A nanobody against a DUF3168 protein, edit by edit

Our target is a DUF3168 domain-containing protein from Sphingomonadaceae, possibly just one domain of it: MTFEEDLRARVIAAPLAAQLAHWEGAPTVHWDDRPEGAGLPAIIFTVIDDAPDYDHDGRDNLIITQVQADTLAPHPALARSISDALGQLLEGAAEVNGRRFVQGLIELARTIPVVGVAGARSVYGRTLRLSIYHKE

Our starting binder is a nanobody of 119 residues: QLQLVESGGGLVQPGGSLRLSCEASGSIISLYMMAWYRQAPGKQRELVAWILQFGSTDYADSVKGRFTISRDNAKNTVYLQMNSLRPEDTAIYYCAAHLSSFEDRSMHWGKGTPVTVSS

A model of the two together, with the target as the first chain:
């Protein structure tokens, strides 16, 4: 399974997923783009940079992937609550589909002022940027 | 700039123990993944052990159960306790610090400390 698939599976399995809207029978956790018509709250992940394996002199399967996670919600407090829970989840270790998530480092946590308007309603956001340490 | 100075190497008999130290200055090690590497004569440098910012560790199979990496963030120091030493552990041991963040991507090396395991 890809890193993206395994990270999504990890988030969907967590208690915070109960607070998310659903798209096609699953919590709205998406990579890159949120589907047209998907509701809120939602989480959107983007890979910002894949750090290369630092195995210059031997085999080390430790990979550092830098991601941004945008939590979108109809209220700023809800965006913050889900984003904080996401941060706590991703700091910890887990194993998903044979991938070991060893640690996540939160590099930035920032509230986004009004992200946009969906119909007659404001959309609020909170952004995390994380360095995720993992092994396949 | 982060600087790393290793100490504690030397000559030891097989079955003996050594504790290597890596003292850092210029930055705080709590920001870094820390590691020990070694290079035997005529061989490529190899990873021995790493310790992450939150304390998770891993070891090369050849040293697992014999070596222990640890960090003391208050003393800005990383250690490698080496027990049950064998002649094949003879090498120059290097401390390394890795930072991979959104704004900084760096790797820093000490100058190394030699370890010789010999009868």

The site is mostly beta strand. The target offers hydrophobic side chains such as Ile48, Leu62 and Ile64, mixed with polar and charged ones such as Gln66, Gln103 and Lys135, and a loop contributes Tyr54. Numbering is sequential along each chain, with no antibody scheme. Every structure, and every verdict on whether an edit helps binding, is computed rather than measured.

We begin with S101T in CDR3, where the backbone of Ser101 hydrogen-bonds to the target's Gln66. When this edit is introduced, predicted binding is essentially unchanged. Threonine keeps that bond, which needs no particular side chain, and adds contact with target Glu107. The starting design remains the running best.

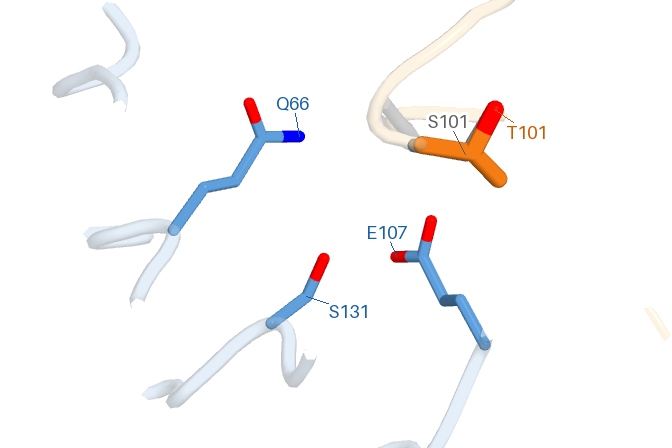
S101T is shown near target Gln66, Glu107 and Ser131, with the old side chain gray, the new one orange and target residues blue. In every panel, a dashed line is a polar contact in that particular model; only those that persist from model to model count as bonds in the text.

Next we combine H98Q, S101K and F102S in CDR3. His98 touches target Tyr54, Ser101 bonds to target Gln66, and Phe102 lies against the target's Ile48, Gln66, Glu107, Arg129 and Leu130. The computed binding verdict is unfavorable. No reliable bound arrangement emerges, so there are no new contacts to read. Losing the rings may matter, but we cannot single out an edit.

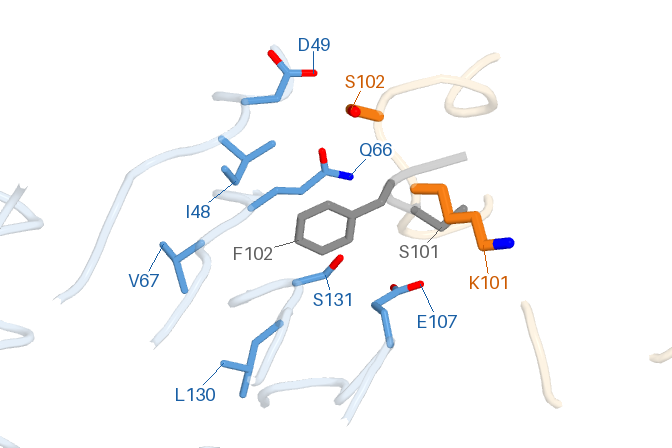
F102S and S101K are laid onto the earlier design's pose, near target Ile48, Gln66 and Glu107.

Now take F54N in CDR2 with S100V and S101T in CDR3. Phe54 touches target Gln103 and Leu105, Ser100 meets target Ile64 and Ser131, and Ser101 bonds to target Gln66. Put simply, this binder is predicted to stick more tightly. Asn54 keeps the backbone bond to target Gln103 and adds a hydrogen bond to the backbone of target Val102. Val100 rests against target Ile64 and Gln66, and Thr101 behaves as before. Since S101T alone is neutral, the gain probably comes from the new bond, the more hydrophobic valine, or both. This design becomes the running best.

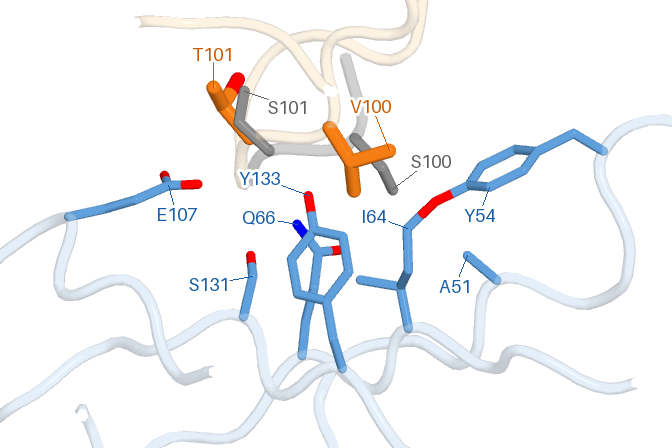
S100V and S101T appear with target Ile64, Gln66 and Glu107.

The next design has M33Y in CDR1, with V100W and F102D in CDR3. Met33 touches target Tyr54 and Leu62, Val100 touches target Ile64 and Gln66, and Phe102 covers the patch around target Ile48 and Leu130. Applied to the running best, these edits strongly disfavor predicted binding. The binder cannot be placed with confidence. Crowding by the larger rings is plausible, as is repulsion between aspartate and target Glu107.

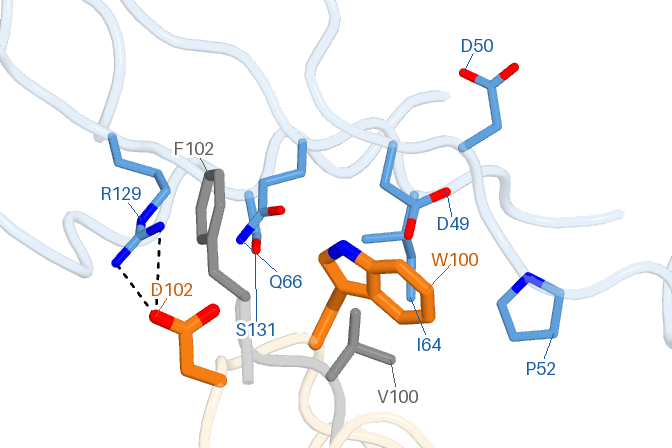
V100W and F102D appear with target Asp49, Ile64, Gln66 and Arg129.

F102T edits only the phenylalanine on that patch. When it is introduced, modelled binding is greatly weakened. Threonine hydrogen-bonds to target Glu107 through both backbone and side chain, but the ring's broad packing is gone. A polar bond apparently cannot replace that much buried surface.

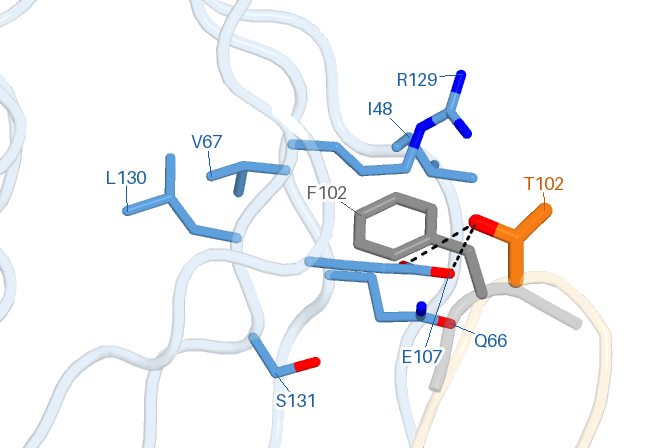
F102T is shown among target Ile48, Glu107, Arg129 and Leu130.

Looking at M33I, which replaces the CDR1 methionine lying against target Tyr54 and Leu62, the predicted binding verdict is favorable. Ile33 keeps target Tyr54 and trades Leu62 for Tyr133. The binder's Leu47 and Trp50 also gain contact with target Tyr54, and Trp50 reaches target Lys135. A stiffer, branched hydrophobic side chain may help this whole face settle. We carry M33I forward.

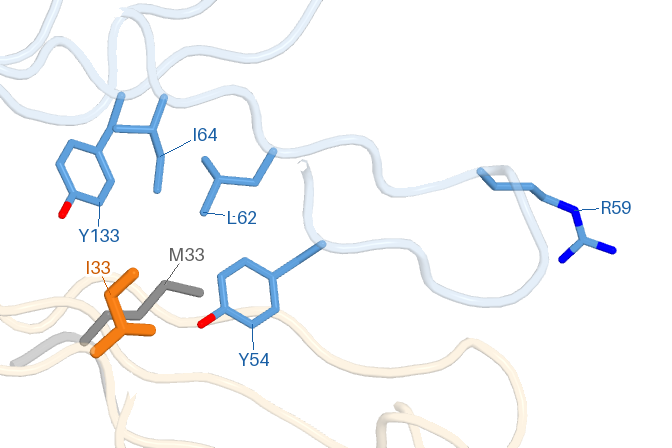
M33I is shown with target Tyr54, Leu62 and Tyr133.

H98A removes a CDR3 ring that both touches and hydrogen-bonds to target Tyr54. Put simply, the binder is expected to stick far less tightly. Alanine still reaches the tyrosine but cannot make the bond, which suggests that histidine's polar ring supplies much more than simple contact.

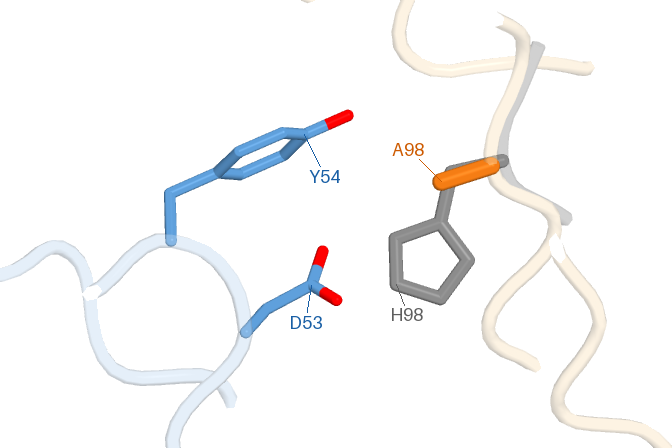
H98A is shown beside target Asp53 and Tyr54.

Now consider I33A with the CDR2 edits Q53M and N54S. Ile33 touches target Tyr54 and Tyr133, Gln53 hydrogen-bonds to target Gln103 and Tyr133, and Asn54 bonds to target Val102 and Gln103. Applied together, the edits heavily disfavor computed binding. The design finds no dependable position on the target. Lost packing and lost hydrogen bonds could each contribute.

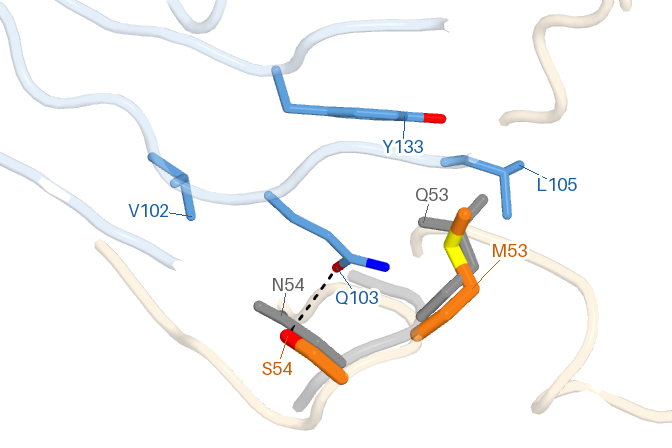
Q53M and N54S appear with target Val102, Gln103, Leu105 and Tyr133.

V100D edits the CDR3 valine resting on target Ile64. When it enters the running best, predicted binding falls sharply. The bound arrangement becomes uncertain, but a likely cause is the cost of stripping water from a carboxylate beside a hydrophobic side chain.

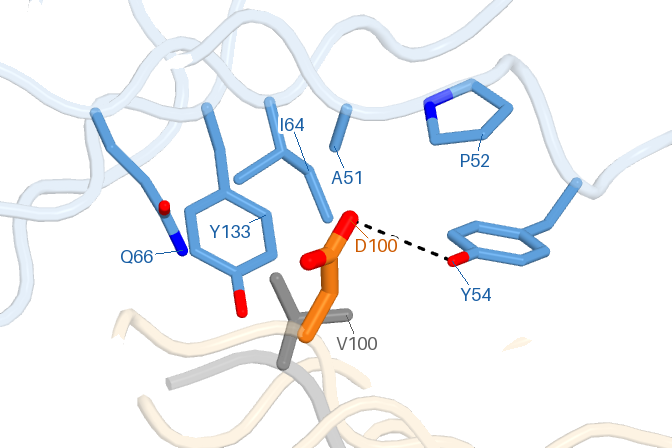
V100D is shown near target Tyr54, Ile64, Gln66 and Tyr133.

Next come W50Q and Q53T in CDR2, with R105K in CDR3. Trp50 touches the target's Tyr54, His56, Leu62 and Lys135, Gln53 bonds to target Gln103 and Tyr133, and Arg105 forms a salt bridge with target Asp49. The computed verdict on binding is strongly unfavorable. Without a trustworthy complex, we can only suspect the loss of the aromatic ring or of Gln53's reach, since lysine at least preserves the charge.

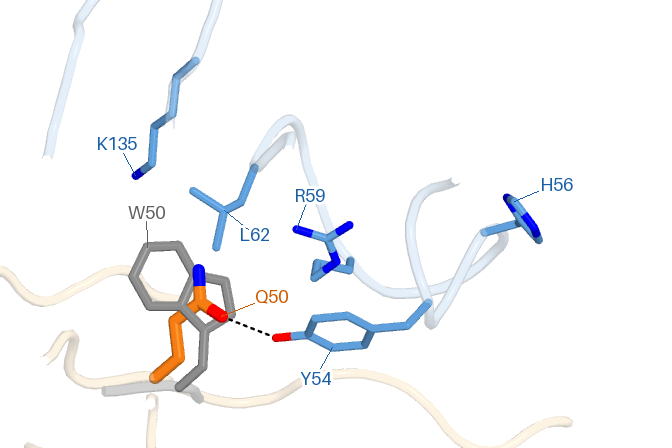
W50Q is shown with target Tyr54, His56, Leu62 and Lys135.

S56A changes a CDR2 serine that only grazes target Val102. Put simply, the binder is predicted to stick about as before. Alanine makes the same glancing contact, so the hydroxyl seems to contribute little. The running best keeps serine.

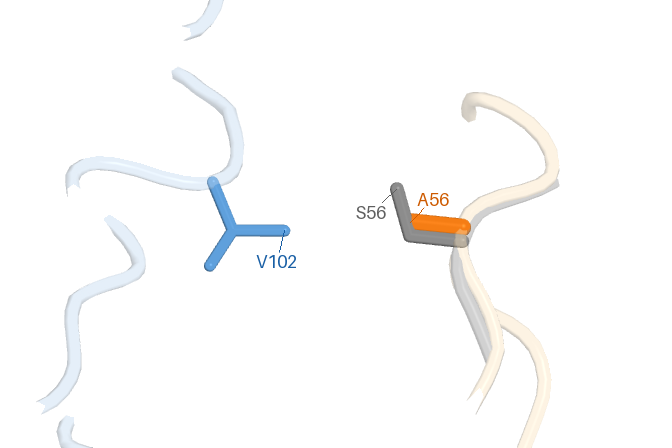
S56A is shown beside target Val102.

I33T returns us to the CDR1 isoleucine against target Tyr54 and Tyr133. Applied to the running best, it disfavors modelled binding. Threonine retains only target Tyr54, while the binder's Trp50 loses target Lys135 and its Gln53 loses the bond to target Tyr133. Branching alone seems insufficient, and isoleucine's hydrophobic bulk may also support neighboring contacts.

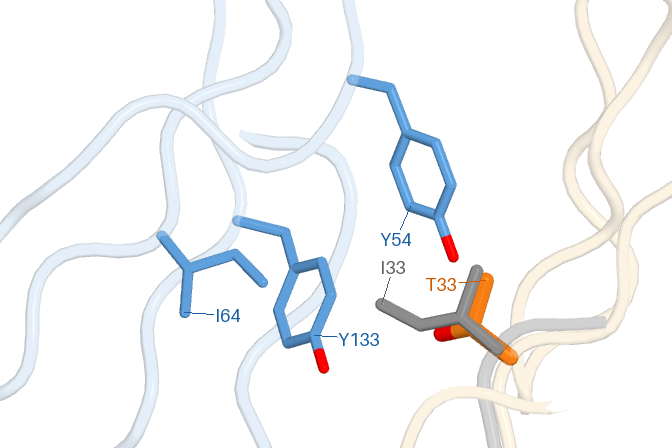
I33T is shown with target Tyr54, Ile64 and Tyr133.

W50Y changes the CDR2 ring that spans target Tyr54, His56, Leu62 and Lys135. When it is introduced, predicted binding improves. Tyr50 gives up target His56, stays against Tyr54 and Leu62, and now hydrogen-bonds to Lys135. A ring with a polar tip probably suits a hydrophobic patch bordered by a charge. This design is the new running best.

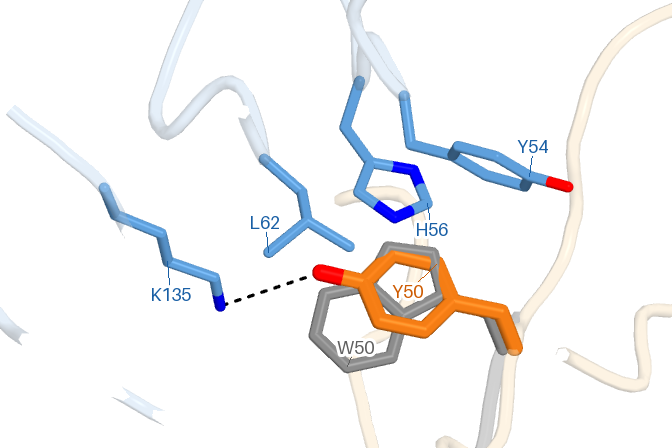
W50Y is shown with target Tyr54, His56, Leu62 and Lys135.

Y50L, N54I and D58N all fall in CDR2. Tyr50 hydrogen-bonds to target Lys135, Asp58 forms a salt bridge with that same lysine, and Asn54 bonds to the backbone of target Val102. Here the predicted binding verdict is very unfavorable. Leu50 and Ile54 keep their packing but lose those side-chain bonds, and Asn58 reduces the salt bridge to a hydrogen bond. These polar interactions appear to matter as a group, though we cannot rank them.

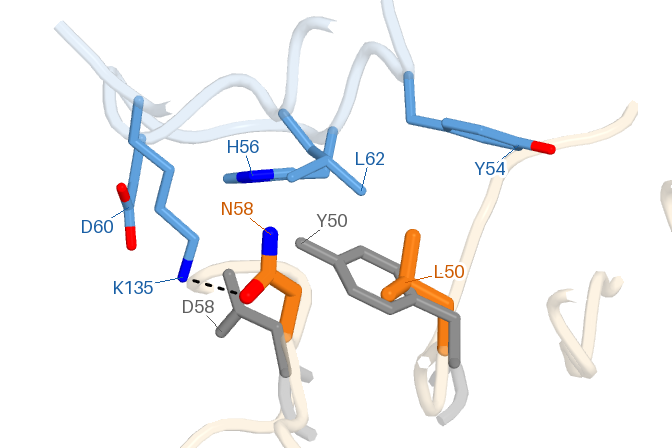
Y50L and D58N appear with target Tyr54, Leu62 and Lys135.

V100T swaps a methyl for a hydroxyl on the valine touching target Ile64. Put simply, the binder is expected to stick less tightly. Threonine keeps that contact and even adds a hydrogen bond to target Tyr133, so the contacts alone do not explain the result. Burying the hydroxyl may cost more than the bond returns.

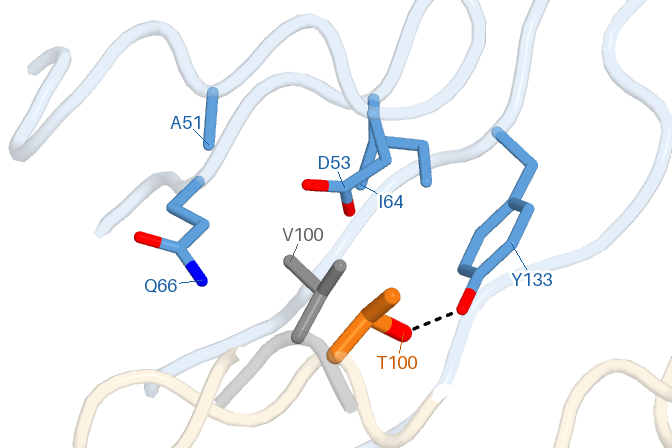
V100T is shown near target Ile64, Gln66 and Tyr133.

F102Y adds a hydroxyl to the CDR3 ring lying against target Ile48, Gln66, Glu107, Arg129 and Leu130. Applied to the running best, it disfavors predicted binding. Tyrosine touches only target Ile48, and the backbone bond to target Glu107 disappears. The hydroxyl may prevent the ring from seating as phenylalanine does.

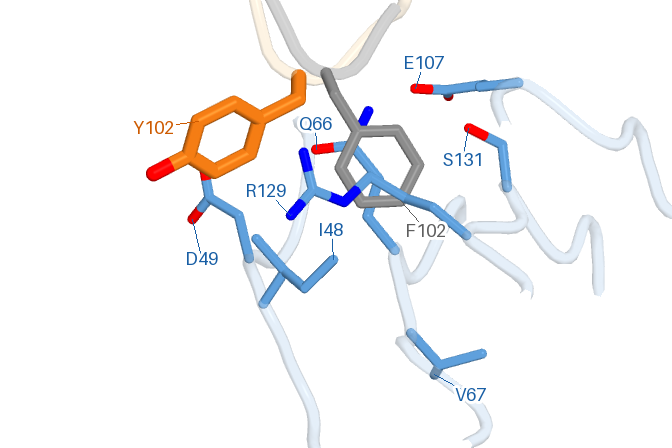
F102Y is shown among target Ile48, Gln66, Glu107 and Arg129.

R105N replaces the CDR3 arginine that pairs with target Asp49, touches target Ala51 and hydrogen-bonds to target Gln66. When it is introduced, computed binding is essentially unchanged. Asparagine loses all of these and merely brushes target Pro52, so the contacts do not account for the outcome. Perhaps the salt bridge only just repays the cost of immobilizing and dehydrating arginine. The running best keeps Arg105.

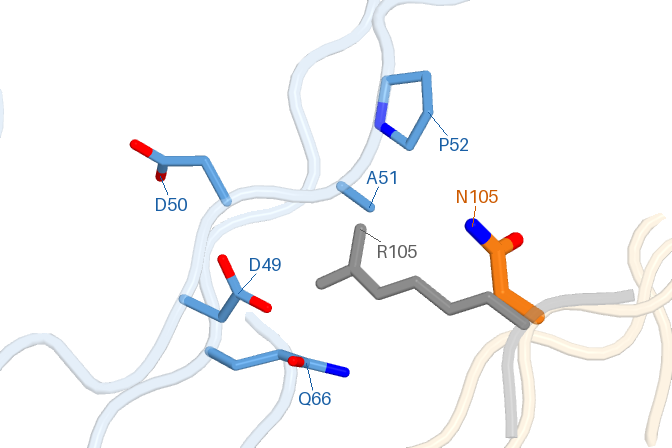
R105N is shown with target Asp49, Ala51, Pro52 and Gln66.

The best design overall carries M33I, W50Y, F54N, S100V and S101T. It is predicted to bind far better than the start, and its interface is modelled with confidence.

Its sequence is: QLQLVESGGGLVQPGGSLRLSCEASGSIISLYIMAWYRQAPGKQRELVAYILQNGSTDYADSVKGRFTISRDNAKNTVYLQMNSLRPEDTAIYYCAAHLVTFEDRSMHWGKGTPVTVSS

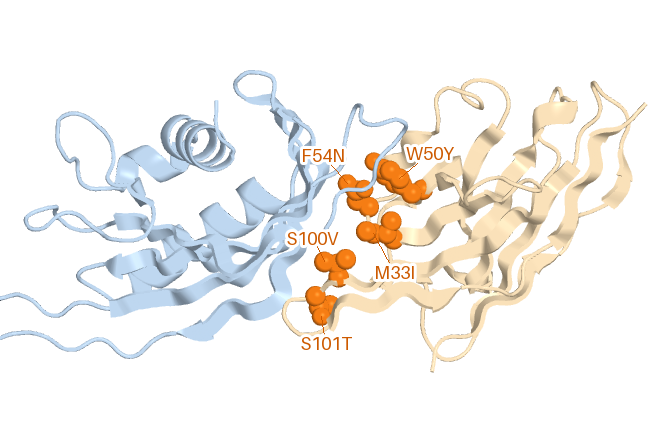
The whole final complex shows the target in pale blue and the binder in pale orange, with side chains that differ from the start as orange spheres.

So what does this target want from a binder? In CDR3, the predictions favor phenylalanine at 102 on the patch around target Ile48 and Leu130, a small hydrophobic valine at 100 against target Ile64, and histidine at 98 bonded to target Tyr54. Around that same tyrosine, they favor isoleucine at binder position 33 and tyrosine at 50, which also bonds to target Lys135.

They also favor designs that keep the binder's Gln53 and Asn54 bonded along the target strand at Val102 and Gln103, and its Asp58 paired with target Lys135, although that evidence comes only from combined edits. Binder positions 56, 101 and 105 tolerate the single edits tried.

What the predictions advise against is polarity or charge at binder position 100, a small side chain or an added hydroxyl at 102, and trimming the side chains at 33 or 98. An extra hydrogen bond is no guarantee of better modelled binding, and it seems to help only where the hydrophobic fit survives.